# Minibinder variants against a Leptospira dienelactone hydrolase

A tryptophan on a helix was the most distinctive residue of the site examined on dienelactone hydrolase from Leptospira. Around it lay strands, helices and loops bearing both hydrophobic and charged side chains. All structures and binding effects described here were computed, not measured.

Target sequence: MNTDDLQITIHFQINRIQLSGDLVLPKNSKLMVILILDEKDEKFGQRFSLLNLKLNCAGIATLFLQDLLTSNEREIHANRSDDALLADRLVEVTKYLINREDTRDHKFAYLALSSSAERLFRAGFILSHDVDSIVLIGNGLPHSKLSLSAVPILNIIGGLDFYGIESNRSVLSKIQSPIKGIHYIPGSPSHFEDRGKWSQVTDVVLRWFESPNSRKIEFPELELL

Starting minibinder, 63 residues: PSISERIEKLYVEKEDGHLWLILEARDGSAPSFYFVGDDNSSKEEVRRMALKALNIFLRLFRY

Folding the sequences together gives this model.
């Protein structure tokens, strides 16, 4: 990460509550990844911080959101599963960045654990002109009430997580999206805890975000599909 | 290098009316599934989506 990069904590006023997130802006960045980590997934905090740094070192801007709820709101169980509320908050955070002078010339992407997917799908659908893709890490994709996503989806899952792979593939089959892909990390358990497996996850994430443009490739073999 | 020299698995699989392109590099890295169509998709639509998916796959693992 370059010493000229802007690194700040920003505070969002959303109606009657305040949220915060850690913003990093590399020089001349064109893509901002909003990383969302639910409080219940705190054990991934260090891993998401490492991913965040890898993205910044590659010139990708980030906003790291620890949670979409305040401490008081988390005490009410219904709020933790209220994907409509949480999606609306993600939309408001994204709109703030769209209107902020130093971030508004970016395209946006969402990244979270798969268990948080519904709020990402909903926010990405609402903001389909501004959100370029969604990356979902791990098993546990919930059944979505939405039949459509305007947003390309990449799921990254541990290669030894056989039931998780099958379950996530089934869920993704039911969601219309312009691109839906699953990459699995060979030899990895479900939480990527074995040596080197998280680094493979972050490499796939980086390559996904660095691939905004297609190049035509001639594959005569595919005519037989 | 040709596609056949870099790709170990390249085929379409059908599950519950949905078509998935299965991709795997020869070194065992980057195994992937990409949605390419369903029962209502024309052959040409499936081919177009498969080529798009393959292009993405190859760009992800060019390093």
């Amino acid at each position: 990460m370059n010493t000229d990069d802007l690194q700040i904590t920003i505070h969002f006023q959303i109606n009657r509550i305040q949220l915060s997130g850690d913003l990093v802006l590399p020089k001349n960045s064109k893509l901002m990844v909003i990383l969302i980590l639910d409080e219940k997934d705190e054990k991934f905090g260090q891993r998401f911080s490492l991913l965040n740094l890898k993205l910044n070192c590659a010139g990708i801007a980030t906003l790291f959101l620890q949670d979409l709820l305040t401490s008081n709101e988390r005490e009410i169980h219904a709020n933790r599963s209220d994907d409509a509320l949480l999606a609306d908050r993600l939309v408001e955070v994204t709109k703030y960045l769209i209107n902020r002078e130093d971030t508004r010339d970016h395209k946006f992407a969402y990244l979270a654990l798969s268990s948080s997917a519904e709020r990402l799908f909903r926010a990405g659908f609402i903001l389909s002109h501004d959100v370029d893709s969604i990356v979902l890490i791990g098993n546990g994709l919930p059944h979505s009430k939405l039949s459509l996503s305007a947003v390309p989806i990449l799921n990254i899952i541990g290669g030894l997580d056989f039931y998780g792979i099958e379950s996530n593939r089934s869920v993704l089959s039911k969601i219309q999206s312009p691109i839906k892909g699953i990459h699995y990390i060979p030899g990895s358990p479900s939480h990527f805890e074995d040596r080197g497996k998280w680094s493979q996850v972050t490499d796939v994430v980086l390559r996904w975000f660095e691939s905004p443009n297609s190049r035509k490739i001639e594959f005569p073999e595919l005519e037989l599909l | 290098p040709s596609i056949s020299e870099r790709i170990e698995k390249l085929y379409v699989e059908k599950e519950d009316g949905h078509l998935w392109l299965i991709l795997e590099a020869r070194d065992g890295s980057a195994p992937s599934f990409y949605f390419v169509g369903d029962d209502n998709s024309s052959k040409e639509e499936v081919r177009r989506m498969a080529l798009k998916a393959l292009n993405i796959f190859l760009r992800l693992f060019r390093y």

Each design was made from, and compared with, the best design so far. Mutations always refer to the binder.

## 1. Phe61Leu

Phe61Leu, near the end of the binder's helix, left the design level with the start by the score. Neither version could be placed reliably on the target, so no contact could be assigned to the ring or its smaller replacement. The mutation was not kept.

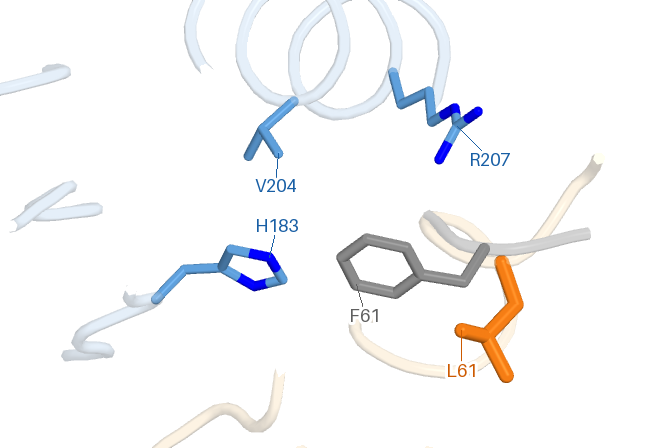
Phe61Leu near target His183, Val204 and Arg207, with the old side chain gray, the new one orange and target residues blue. Only one of the repeated predictions is pictured each time, with dashes for its possible hydrogen bonds; some don't hold up in repeat predictions, and the text doesn't count them.

## 2. Ile56Val

With Ile56Val, also in the helix, the modelled interface was essentially unchanged in quality. Valine lay against target Ile179 and Trp208, whereas the isoleucine's placement had been uncertain. These hydrophobic neighbors suited valine chemically but brought no advantage, and Ile56 stayed.

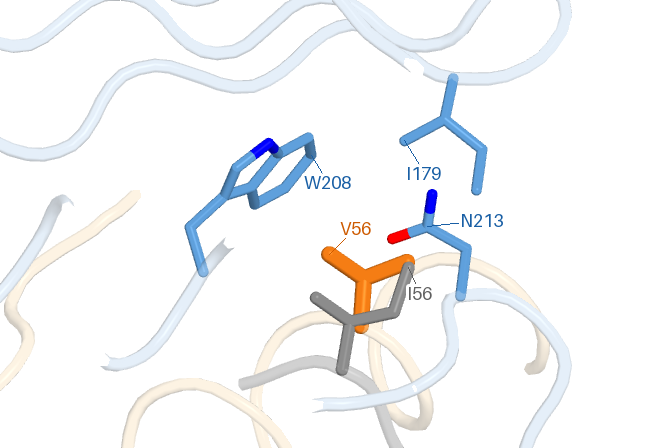
Ile56Val with target Ile179, Trp208 and Asn213.

## 3. Tyr34Phe

Tyr34Phe, in the binder's third strand, made no appreciable difference by the score. The binding mode was unresolved with or without the ring's hydroxyl, suggesting that this group alone was not the obstacle. The starting design was retained.

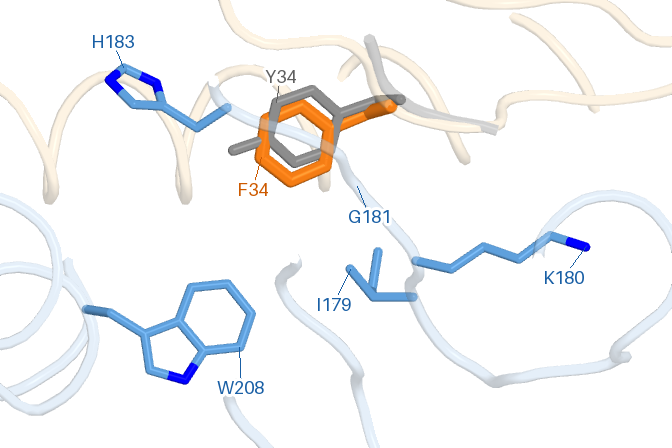
Tyr34Phe with target Ile179, Lys180, Gly181, His183 and Trp208.

## 4. Tyr34Leu

Tyr34Leu was inferior to the start by the score and was dropped. No dependable contacts were available for either residue. Since phenylalanine had been tolerated, the position may have needed a large aromatic side chain.

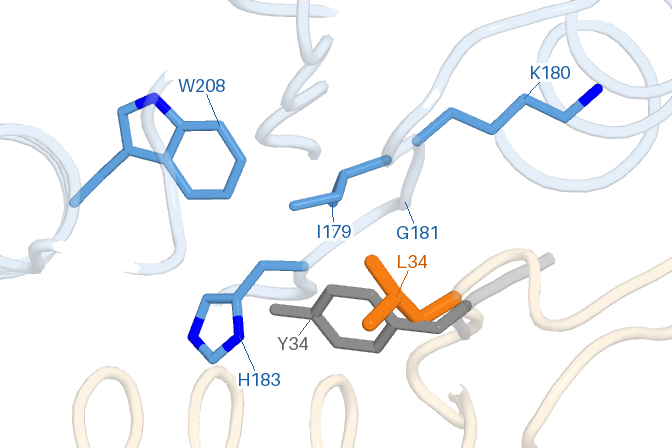
Tyr34Leu with target Ile179, Lys180, Gly181, His183 and Trp208.

## 5. Leu21Gln

The modelled interface deteriorated with Leu21Gln, in the second strand. Both placements were uncertain, so contacts offered no explanation. A polar amide might have disturbed the binder's own hydrophobic packing, and Leu21 was kept.

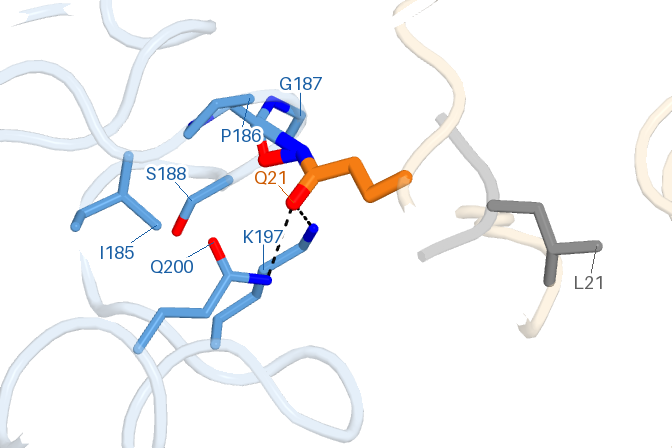
Leu21Gln, with the old binder laid onto the new pose, near target Ile185, Pro186, Lys197 and Gln200.

## 6. Phe35Ile + Arg47Tyr + Leu54Arg

Phe35Ile + Arg47Tyr + Leu54Arg gave a design that was inferior by the score. It removed a ring from the third strand and moved a positive charge along the helix to a formerly hydrophobic position. The binder still lacked a defined placement, and no single mutation could be blamed. All three were discarded.

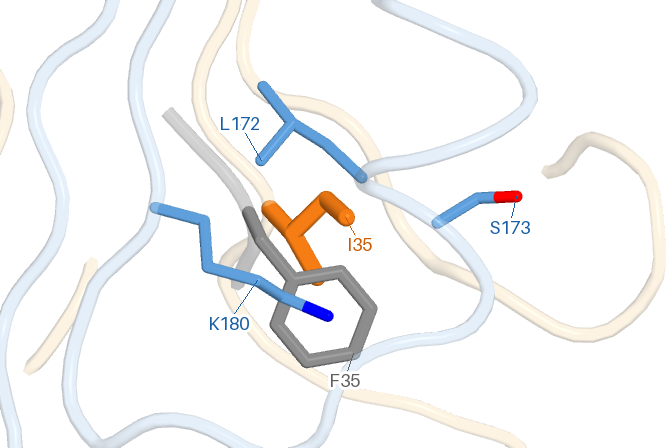
Phe35Ile with target Leu172, Ser173 and Lys180.

## 7. Arg47Trp

Arg47Trp, early in the helix, was comparable to the start by the score. The arginine's position against the target had been unclear, and the tryptophan found no consistent partner there. Its large ring apparently added nothing and was not adopted.

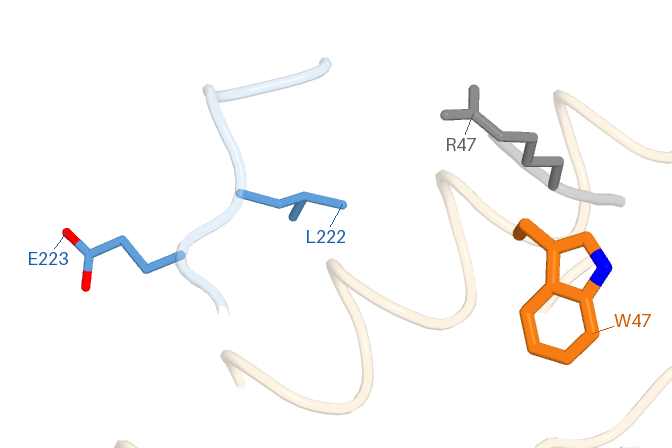
Arg47Trp with target Leu222 and Glu223.

## 8. Pro31Ala + Tyr34Trp + Arg59Lys

With Pro31Ala + Tyr34Trp + Arg59Lys, the modelled interface improved greatly, and the previously unsettled binder took a defined position. In the third strand, Ala31 rested on target Tyr184 and shared a backbone hydrogen bond with it. Trp34 packed against target Leu154, Ile179, Lys180, Gly181 and Trp208. From the helix, Lys59 touched target Ser211 and Ser214 and formed a salt bridge with Glu218.

The broad indole plausibly covered this largely hydrophobic patch more fully than tyrosine, phenylalanine or leucine could, but its contribution was not isolated. All three mutations were carried forward.

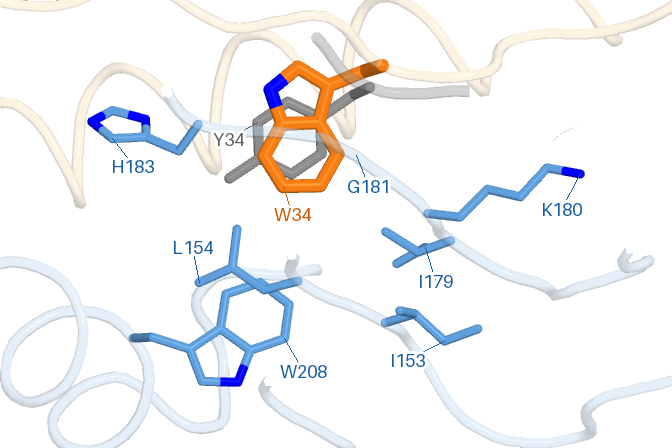
Tyr34Trp with target Leu154, Ile179, Lys180, Gly181 and Trp208.

## 9. Leu51Arg

Leu51Arg, in the helix, was superior by the score and was kept. Leucine had contacted target Ile217 and Leu222. Arginine gave up Ile217, held Leu222 and added a salt bridge to Glu223, probably because its long chain could serve a hydrophobic neighbor and an acidic one at once. In the binder's first strand, Leu10 also gained contact with target Phe219 and Leu222, and Val12 with target Leu225.

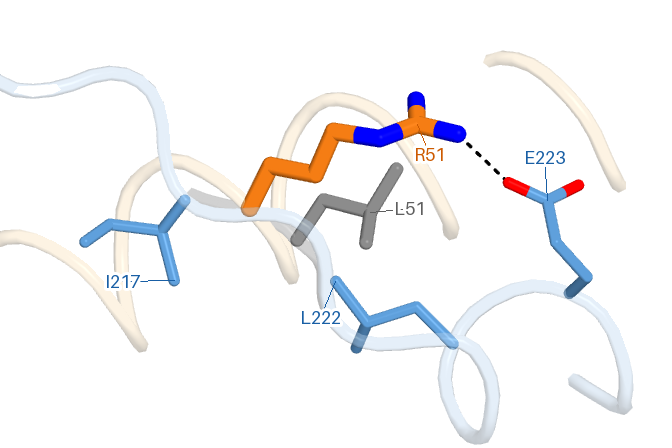
Leu51Arg with target Ile217, Leu222 and Glu223.

## 10. Arg62Gly

The modelled interface neither improved nor deteriorated appreciably with Arg62Gly, in the binder's terminal loop. Arginine had lain against target Arg207 despite their like charges, while glycine only grazed it. Reduced repulsion may have offset lost packing, and Arg62 remained.

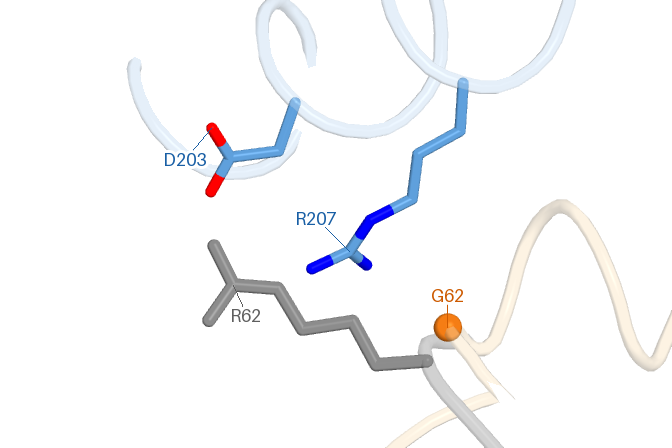
Arg62Gly with target Asp203 and Arg207.

## 11. Leu60Glu

Leu60Glu was far inferior by the score. The helix leucine had nestled among target His183, Val204, Arg207 and Trp208, with its backbone hydrogen-bonded to Arg207. With glutamate, the binder lost its defined placement. Burying a carboxylate in this pocket was probably too costly, even beside an arginine, and the mutation was rejected.

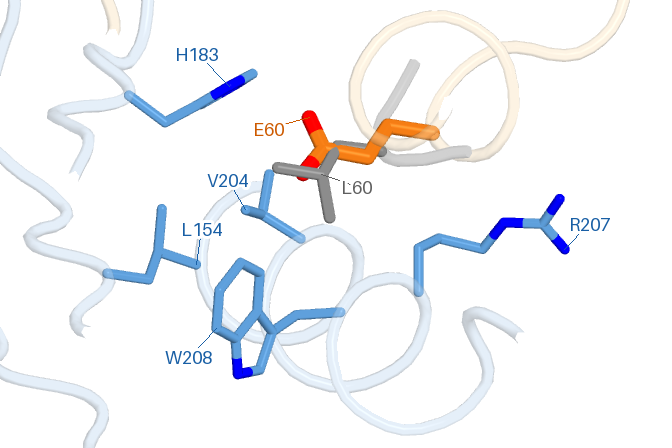
Leu60Glu with target His183, Val204, Arg207 and Trp208.

## 12. Ser29Asp + Ala31Pro + Lys59Arg

The modelled interface deteriorated sharply with Ser29Asp + Ala31Pro + Lys59Arg. Loop residue Ser29 had brushed target Pro186, whereas aspartate had no stable partner. Pro31 preserved alanine's contacts with target Tyr184. In the best design so far, Lys59 lay against target Arg207 and Trp208 and hydrogen-bonded to the backbone of Trp208 and Glu210. Arginine instead met target Ser211 and Ile217, near the like charge of Arg215.

Binder His18 and Ala30 gained contacts, but Leu10 and Val12 lost theirs. Trp34 was still present, so it apparently could not sustain the interface regardless of the other positions. The individual effects were unresolved, and none of the mutations was kept.

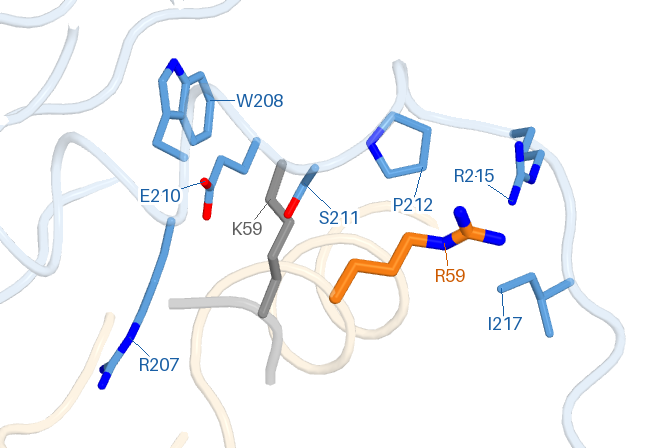
Lys59Arg with target Trp208, Glu210, Ser211, Arg215 and Ile217.

## 13. Glu15Asp + Ile22Ser + Ser32Arg

Glu15Asp + Ile22Ser + Ser32Arg, one mutation in each strand, was markedly inferior by the score. Glu15 had formed a salt bridge with target Arg169 while lying near Glu166, Ile22 had lightly touched Arg169, and Ser32 had sat against target His183. The variant had no reliable placement. Crowding by Arg32, the shorter reach of Asp15 or a weakened binder sheet could each have contributed, and the set was dropped.

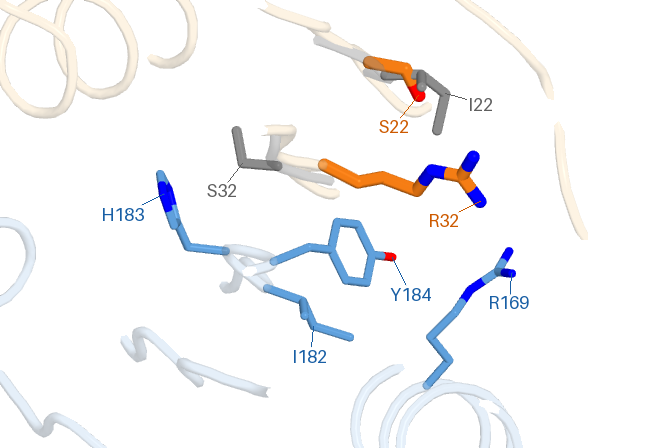
Ser32Arg and Ile22Ser with target Arg169, Ile182, His183 and Tyr184.

## 14. Phe35Tyr

Phe35Tyr, in the third strand, improved the modelled interface. Tyrosine preserved phenylalanine's packing and backbone hydrogen bond with target Lys180 and also reached Ser173. Binder Trp20 gained a hydrogen bond to that same serine. A ring with a polar tip seemed to suit this polar edge of the site, and Tyr35 was carried forward.

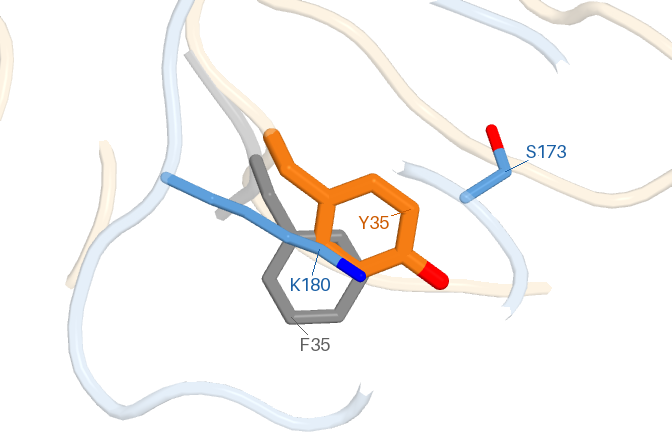
Phe35Tyr with target Ser173 and Lys180.

## 15. Phe33Tyr

Phe33Tyr, the same substitution two residues earlier, was inferior by the score. The backbone hydrogen bond to target Ile182 and the packing against Arg169 and Tyr184 survived, but contact with Ile165 did not. Farther away, binder Arg47 and Arg51 lost their interactions with target Glu223. The extra hydroxyl may have been hard to accommodate without shifting the binder, and it was not retained.

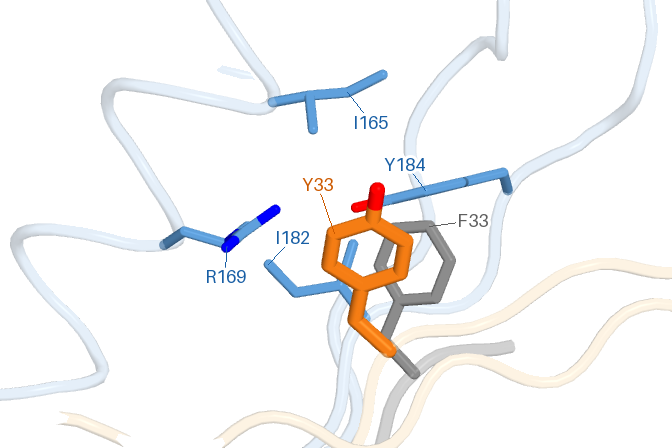
Phe33Tyr with target Ile165, Arg169, Ile182 and Tyr184.

## 16. Leu10Gln + Val12Met + Leu60Lys

Under Leu10Gln + Val12Met + Leu60Lys, the modelled interface deteriorated severely. Gln10 held target Leu222 but lost Phe219, and Met12 met target Leu224 instead of Leu225. Lys60 stayed on target Trp208 and hydrogen-bonded to the backbone there and at Glu210, but left His183, Val204 and Arg207. Binder Ile3, Trp20 and Asn55 gained contacts, while Arg47 and Arg51 released target Glu223.

As with Leu60Glu, a charge appeared ill suited to the leucine's pocket, although the first-strand mutations could have shared responsibility. The design was discarded.

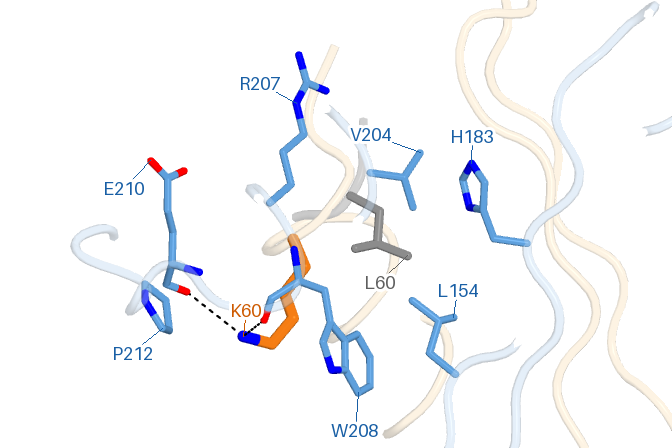
Leu60Lys with target His183, Val204, Arg207, Trp208 and Glu210.

## 17. Phe61Leu

Phe61Leu, now made on the design carrying Tyr35, was superior by the score and was kept. Both side chains made only glancing contact with target Arg207, so the contacts did not explain the gain. The same mutation had been neutral in the starting design, suggesting that its value depended on the rest of the binder.

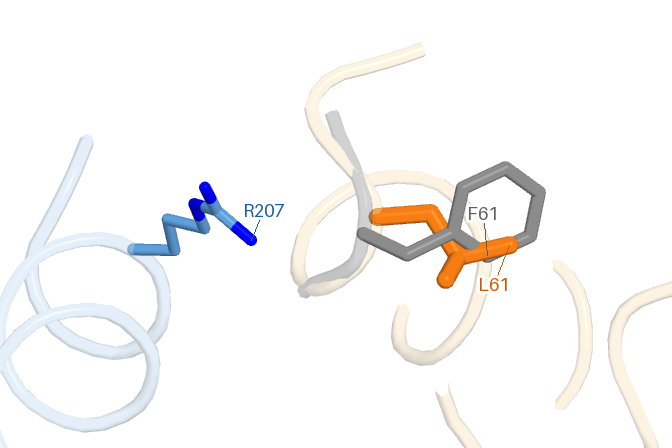
Phe61Leu with target Arg207.

## 18. Phe33Ala

The modelled interface improved with Phe33Ala, which was retained. Alanine gave up the ring's packing against target Arg169 and Tyr184 but kept the backbone hydrogen bond with Ile182. Together with the poorer result for tyrosine, this suggested that backbone pairing mattered most here and that a small side chain let the strands meet more easily.

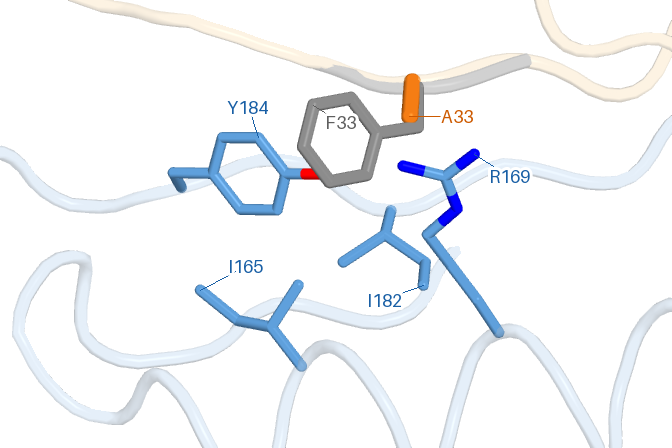
Phe33Ala with target Ile165, Arg169, Ile182 and Tyr184.

## Final design and target preferences

The best design overall was design 18, which was far superior to the start by the score and had a confidently predicted interface. It carried Pro31Ala + Phe33Ala + Tyr34Trp + Phe35Tyr + Leu51Arg + Arg59Lys + Phe61Leu.

Final sequence: PSISERIEKLYVEKEDGHLWLILEARDGSAASAWYVGDDNSSKEEVRRMARKALNIFLKLLRY

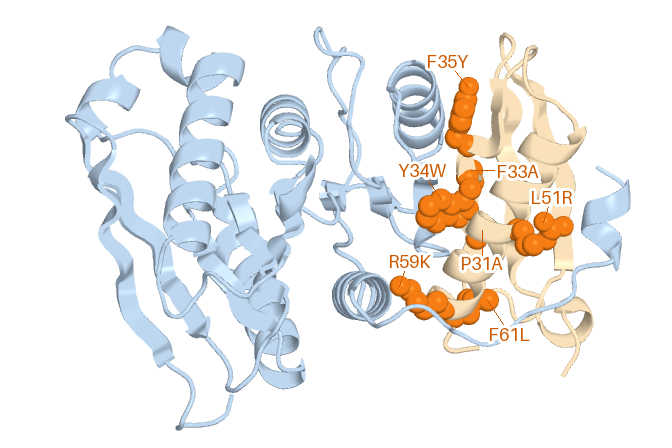
The final complex, with the target pale blue, the binder pale orange and side chains that differ from the start as orange spheres.

The predictions favored a binder strand paired through its backbone with target Lys180, Ile182 and Tyr184, carrying tyrosine at position 35 and alanine at 33. They also favored hydrophobic packing around target Trp208, supplied by binder Trp34, Ile56 and Leu60, with Lys59 bonding to the adjacent target backbone. Ala31, Trp34 and Lys59 were supported only as a group. At the margins, binder Arg51 paired with target Glu223, binder Glu13 and Glu15 with target Arg169, and binder Leu10, Leu54 and Leu58 covered the target's hydrophobic C-terminal stretch. Leucine was preferred at position 61 for reasons that remained unclear.

The predictions disfavored glutamate at position 60, tyrosine at 33 and, in the starting design, leucine at 34 or glutamine at 21. Lysine at 60 and arginine at 32 also warranted caution, although each was tested only alongside other mutations.